# Side-chain substitutions in a minibinder against the ribonuclease P protein

A surface that mixes nonpolar side chains with lysines and arginines poses a chemical problem: a binder must cover the former while leaving the latter access to water or a polar partner. The target here, the ribonuclease P protein component from Gammaproteobacteria, presented such a site to a helical minibinder of 69 residues.

Target sequence: MSTEAFPKTARLLNARDYKPVFDHSRYKVSNKHFLFLATASQARRPRIGLVIAKKHIPKAVQRNRLKRALREAFRLHQANIPLIDIVVLARKDADKLPPVELRSMINKLIDDIITREARDTKEKDKKATRQQETLHK

Starting binder sequence: SEAGRRRKAFREMKAGALRRFQEMKDRGMDMRIGERMLRQLRRAEKRSFPAAIQALAMFNAHLHLLLAQ

Predicted structure:
Amino acid sequence: MSTEAFPKTARLLNARDYKPVFDHSRYKVSNKHFLFLATASQARRPRIGLVIAKKHIPKAVQRNRLKRALREAFRLHQANIPLIDIVVLARKDADKLPPVELRSMINKLIDDIITREARDTKEKDKKATRQQETLHK
Amino acid sequence: SEAGRRRKAFREMKAGALRRFQEMKDRGMDMRIGERMLRQLRRAEKRSFPAAIQALAMFNAHLHLLLAQ
Repeated sequence: MSTEAFPKTARLLNARDYKPVFDHSRYKVSNKHFLFLATASQARRPRIGLVIAKKHIPKAVQRNRLKRALREAFRLHQANIPLIDIVVLARKDADKLPPVELRSMINKLIDDIITREARDTKEKDKKATRQQETLHK
Repeated sequence: SEAGRRRKAFREMKAGALRRFQEMKDRGMDMRIGERMLRQLRRAEKRSFPAAIQALAMFNAHLHLLLAQ
């Protein structure tokens, strides 16, 4: 089917999905406009949940604009995102970013999470290799 | 059941968020926005379970934002 669609399987929908991200976030990336929280997923694909409050982004058209931008960036990165669940909070004034800056900022934040997870994996691999080499010598 | 497990997870997530909210309030943090969001959560709970989940996620995310400052 369409690889550009944003299916239900890519979404955090219920409290069971959200709770581990809030309770056990491993990666926290933030700036002036967004907070990203992420933790390992029990799903077979990366997933995203969007928290865009009226108190931060009063206009519905702007909340929908932000939702579209976040979903688009997530969809376009999905092949490179590891099996993590991401919760995104839009902060005050995120709706005031021009389109190009918004896309760039979202992409950079996603890339930062990917880089952090890759570092964790690299460190685990280095420890496993050293332990294996020690045992066999 | 699946419906029962979803309700249990919601109750546990809500309880954890409320404990964190109270701890932050006891430490003297400004929780005025959090109190408004708690009222919004109560209203959402009367509307539907999906609305309640979203409102609780918003409340929890706000608490995390305050702690990240």

All structures and all effects of substitutions were computed rather than measured. Each trial altered the current lead, initially the starting binder, which faced the target mainly through helices 1 and 3.

## Trial 1: E2→Q

In helix 1, binder E2 formed a salt bridge with target R16. Compared with the current lead, E2→Q was predicted to preserve affinity and was not kept. Q2 had no stable partner, suggesting that the bridge contributed little.

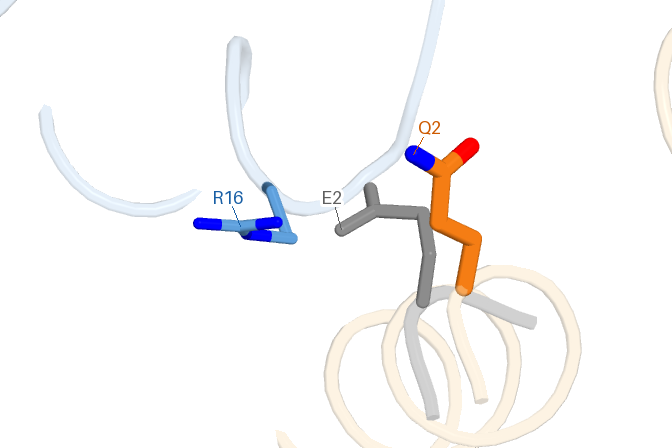
E2→Q near target R16, with the old side chain gray, the new one orange and target residues blue. Throughout, dashed lines are the polar contacts of just the one model drawn; some don't hold up in repeat predictions, and the text doesn't count them.

## Trial 2: I53→L

Binder I53, in helix 3, rested against target N14 and Y18. With I53→L, predicted binding improved greatly, and the variant became the current lead. L53 met target N14 and A15, and contacts shifted elsewhere, with binder M58 reaching target L89. Moving the side-chain branch away from the backbone may have let the helix seat better.

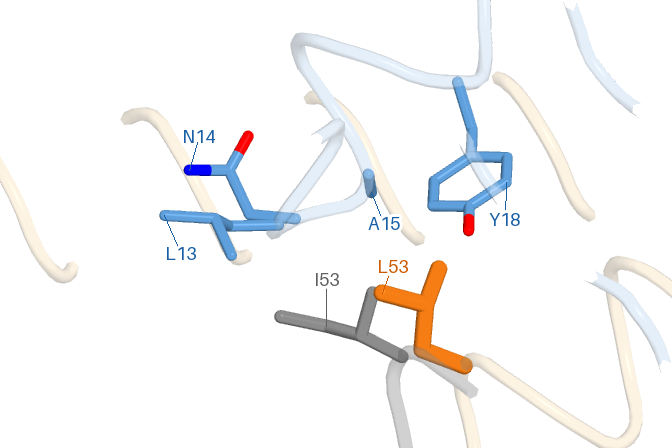
I53→L among target L13, N14, A15 and Y18.

## Trial 3: L53→V

Binder L53, lying against target N14 and A15, was shortened to valine. This form was modelled to grip the target less tightly. V53 added target Y18, but binder M58 lost target L89. Valine branches beside the backbone, as isoleucine does, which may explain why both trailed leucine.

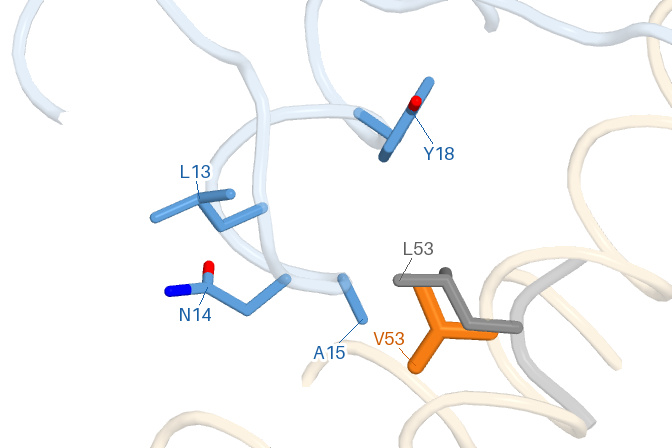
L53→V among target L13, N14, A15 and Y18.

## Trial 4: F10→Y

Binder F10, in helix 1, only grazed target A15. In the predictions, F10→Y appeared neutral and was not retained. Tyrosine stayed equally peripheral, so its hydroxyl probably had little to engage.

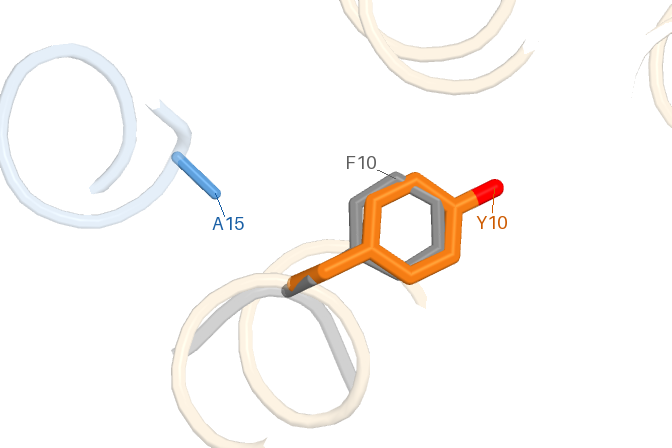
F10→Y beside target A15.

## Trial 5: A61→L

Binder A61, in helix 3, touched target L89. Relative to the current lead, A61→L was predicted to reduce affinity. Leucine reached target F22, L37, V51, V87 and L89, but its bulk may have crowded a closely fitting patch despite the added contacts.

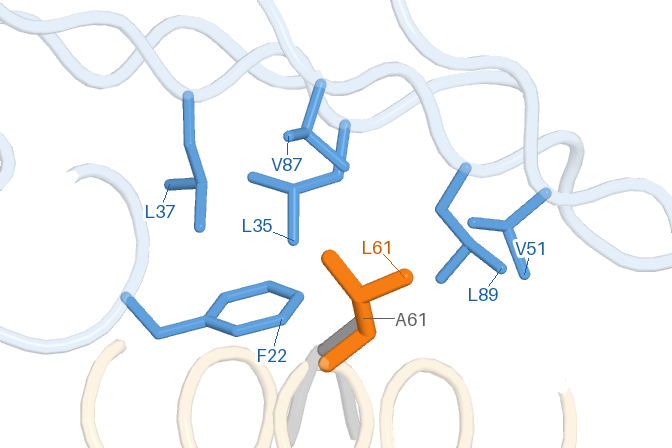
A61→L among target F22, L35, L37, V51, V87 and L89.

## Trial 6: R6→Q

In helix 1, binder R6 made marginal contact with target N14. With R6→Q, computed binding improved, and the substitution was carried forward. Q6 settled against target N14, and binder E12 gained a salt bridge to target K19. A neutral amide plausibly suited this basic region better than another positive charge.

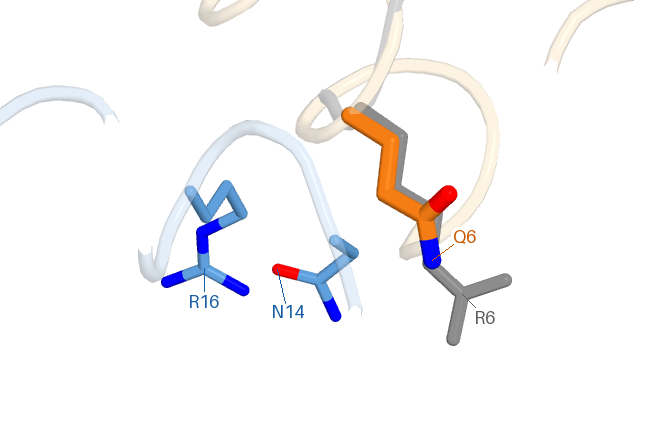
R6→Q near target N14 and R16.

## Trial 7: A61→K

Binder A61 now contacted target F22 and L89. The A61→K form was expected to grip the target far less tightly. No reliable binding arrangement emerged, though both replacements of A61 were consistent with limited room, and lysine might also have buried a charge.

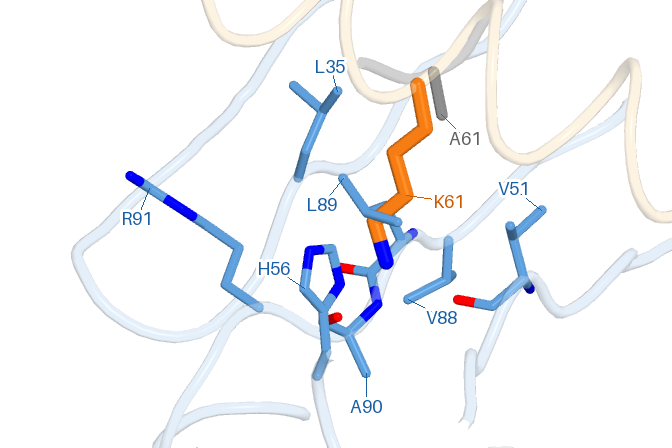
A61→K, laid onto the earlier design's pose, with target L35, V51, H56, V88, L89, A90 and R91.

## Trial 8: M13→Y

Binder M13, in helix 1, nestled against target A15, Y18 and K19. In the modelling, M13→Y appeared to compromise binding severely. The variant's placement was too uncertain to assign contacts; perhaps a rigid ring could not fit where flexible methionine had.

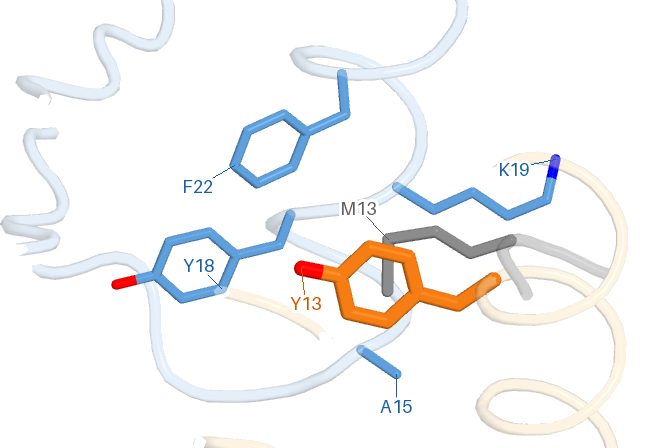
M13→Y with target A15, Y18, K19 and F22.

## Trial 9: L65→I

Late in helix 3, binder L65 contacted target L35, L89 and R91. L65→I was predicted to match the current lead in affinity and was not adopted. I65 lost target L89 but kept the others, while binder M58 gained target H56. The position apparently tolerated a different aliphatic shape.

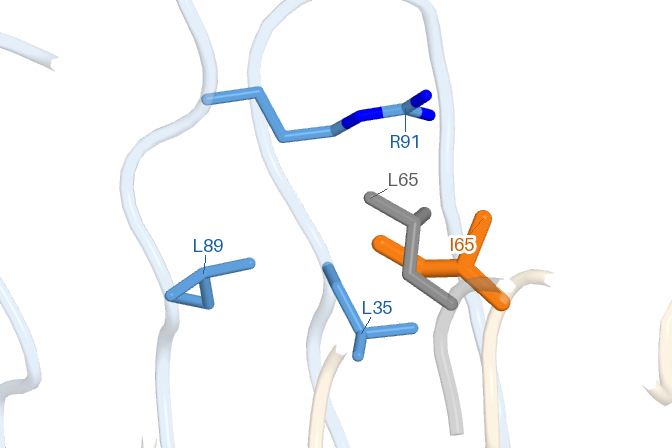
L65→I beside target L35, L89 and R91.

## Trial 10: E12→W

Binder E12, in helix 1, lay along target K19 and formed a salt bridge with it. With E12→W, predicted binding weakened sharply. Tryptophan still touched that lysine, but the packing apparently could not replace the charge pair.

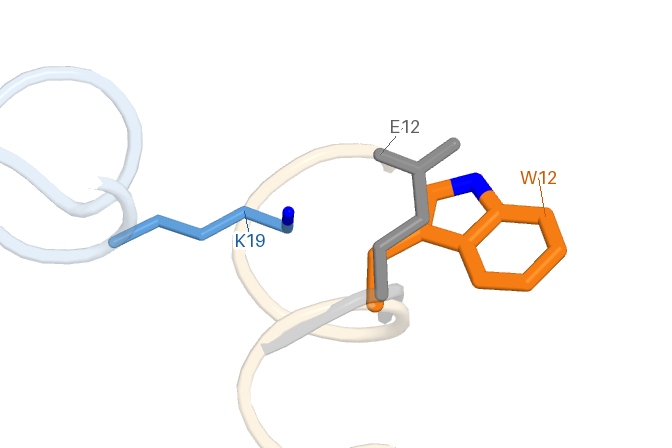
E12→W beside target K19.

## Trial 11: H64→L

In helix 3, binder H64 contacted target F22 and L37 and hydrogen-bonded to the target's K28 and F22 backbone. The H64→L form was modelled to hold the target much less tightly. Leucine touched the same residues without the hydrogen bonds, whose loss was the likely cause.

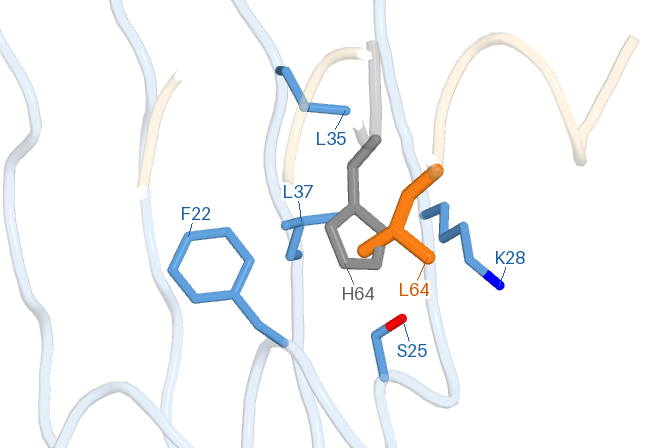
H64→L among target F22, S25, K28, L35 and L37.

## Trial 12: A9→W

Binder A9, in helix 1, sat against target A15 and R16. By computation, A9→W appeared to impair binding greatly. W9 kept those neighbours, but target R16 lost its contact with binder R5 and its salt bridge with binder E2. Since that bridge had seemed dispensable, broader displacement by the bulky ring was the likelier explanation.

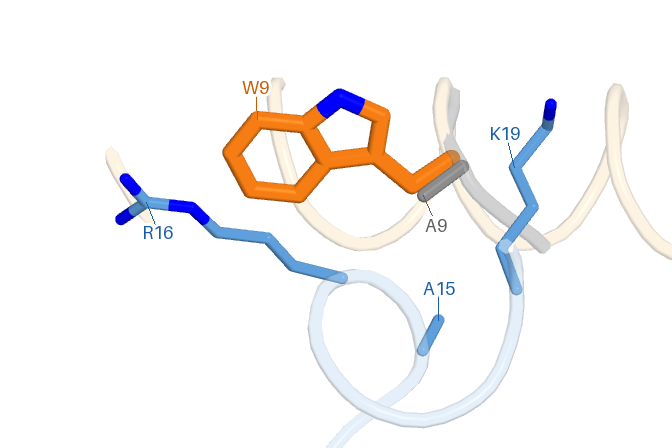
A9→W near target A15, R16 and K19.

## Trial 13: L65→K

Binder L65, which touched target L35, L89 and R91, was replaced by lysine. Affinity was predicted to fall far below that of the current lead. The complex could not be modelled with confidence, but a positive charge would plausibly be unwelcome beside leucines and an arginine.

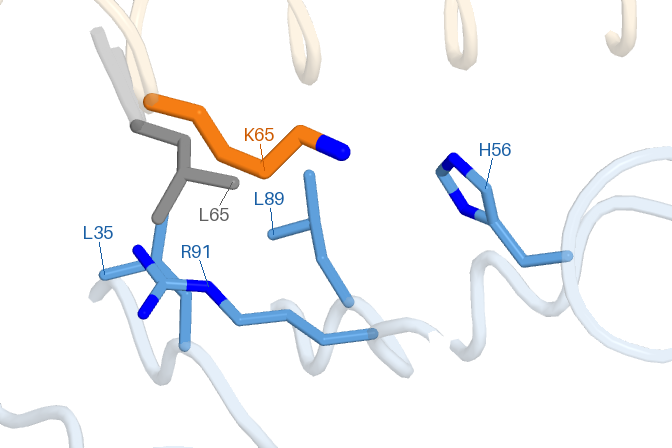
L65→K with target L35, H56, L89 and R91.

## Trial 14: E12→N

Binder E12, the salt-bridge partner of target K19, was changed to a shorter, neutral amide. With E12→N, modelled binding weakened greatly. Like tryptophan, asparagine kept the contact without the bridge. Similar losses from such different side chains pointed to the missing carboxylate.

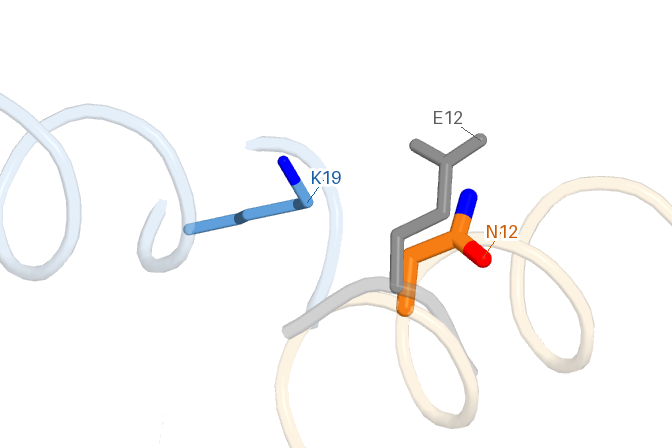
E12→N beside target K19.

## Trial 15: Q69→W

Binder Q69, in the terminal loop, brushed target R91. The Q69→W form was predicted to grip about as tightly and was not kept. W69 met target S30, while binder M58 and H64 gained packing against target H56 and K28, respectively. The contacts did not explain the lack of benefit.

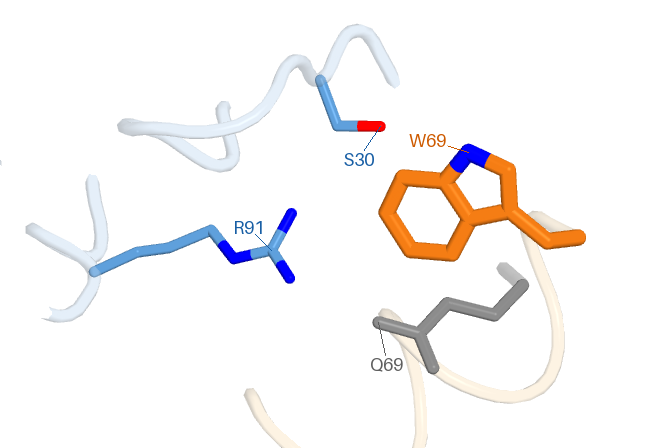
Q69→W near target S30 and R91.

## Trial 16: A57→I

Binder A57, in helix 3, touched target F22. In the predictions, A57→I appeared to boost binding greatly, and the variant became the current lead. I57 spanned target Y18, F22 and V51, probably filling nonpolar space that alanine had left open. Binder H62 also gained a hydrogen bond to target K55, and binder A68 reached target L35.

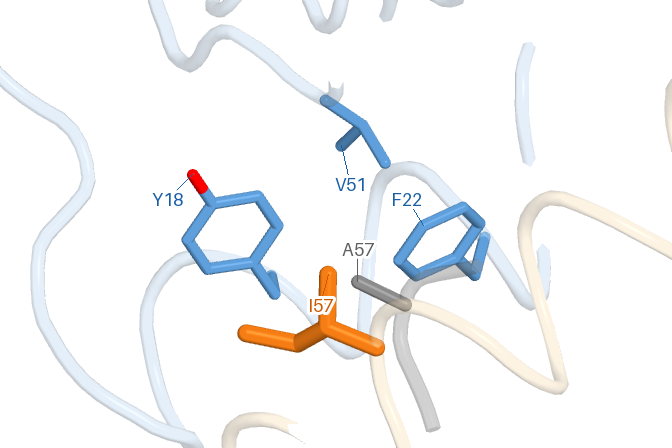
A57→I among target Y18, F22 and V51.

## Trial 17: N60→H

Binder N60, in helix 3, leaned on target F22. Compared with the current lead, N60→H was predicted to reduce affinity. Histidine touched the same residue, leaving the decline unexplained by contacts.

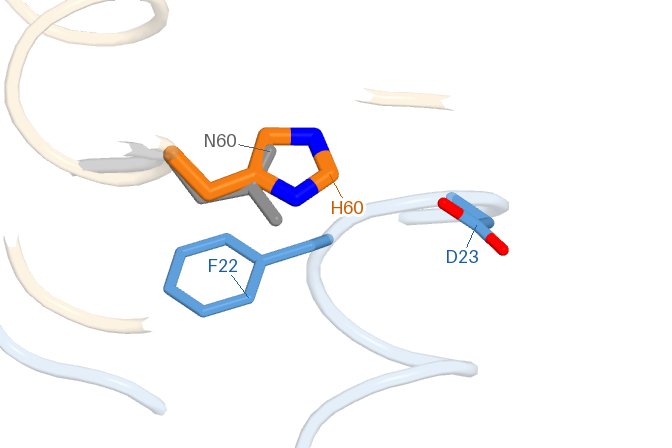
N60→H near target F22 and D23.

## The R6→Q/I53→L/A57→I design

The best design overall carried R6→Q/I53→L/A57→I. It was predicted to bind far better than the starting binder, with a confidently modelled interface.

Final binder sequence: SEAGRQRKAFREMKAGALRRFQEMKDRGMDMRIGERMLRQLRRAEKRSFPAALQALIMFNAHLHLLLAQ

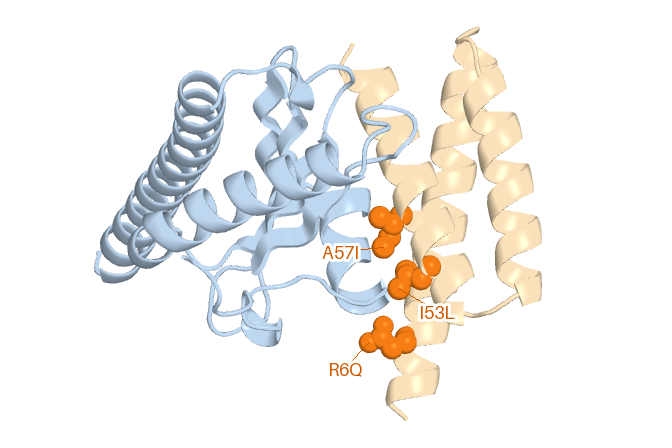
The final complex, with the target pale blue, the binder pale orange and the R6→Q/I53→L/A57→I side chains as orange spheres.

Along binder helix 3, the predictions favored nonpolar side chains matched to the available space: leucine at 53 against target N14 and A15, isoleucine at 57 against target Y18, F22 and V51, alanine at 61, and leucine or isoleucine at 65. They also favored binder H64, hydrogen-bonded to the backbone of target F22, and asparagine over histidine at 60.

Along binder helix 1, they favored a small residue at 9, methionine at 13 and a glutamate at 12 to pair with target K19. Glutamine was preferred to arginine at 6, and in the final model it hydrogen-bonded to target N14 and the backbone of target A15 and R16.

Binder positions 2, 10 and 69 were indifferent to the substitutions tried. The predictions argued against extra bulk at 9, 13 or 61, branching beside the backbone at 53, lysine at 61 or 65, and loss of the polar interactions at 12 or 64.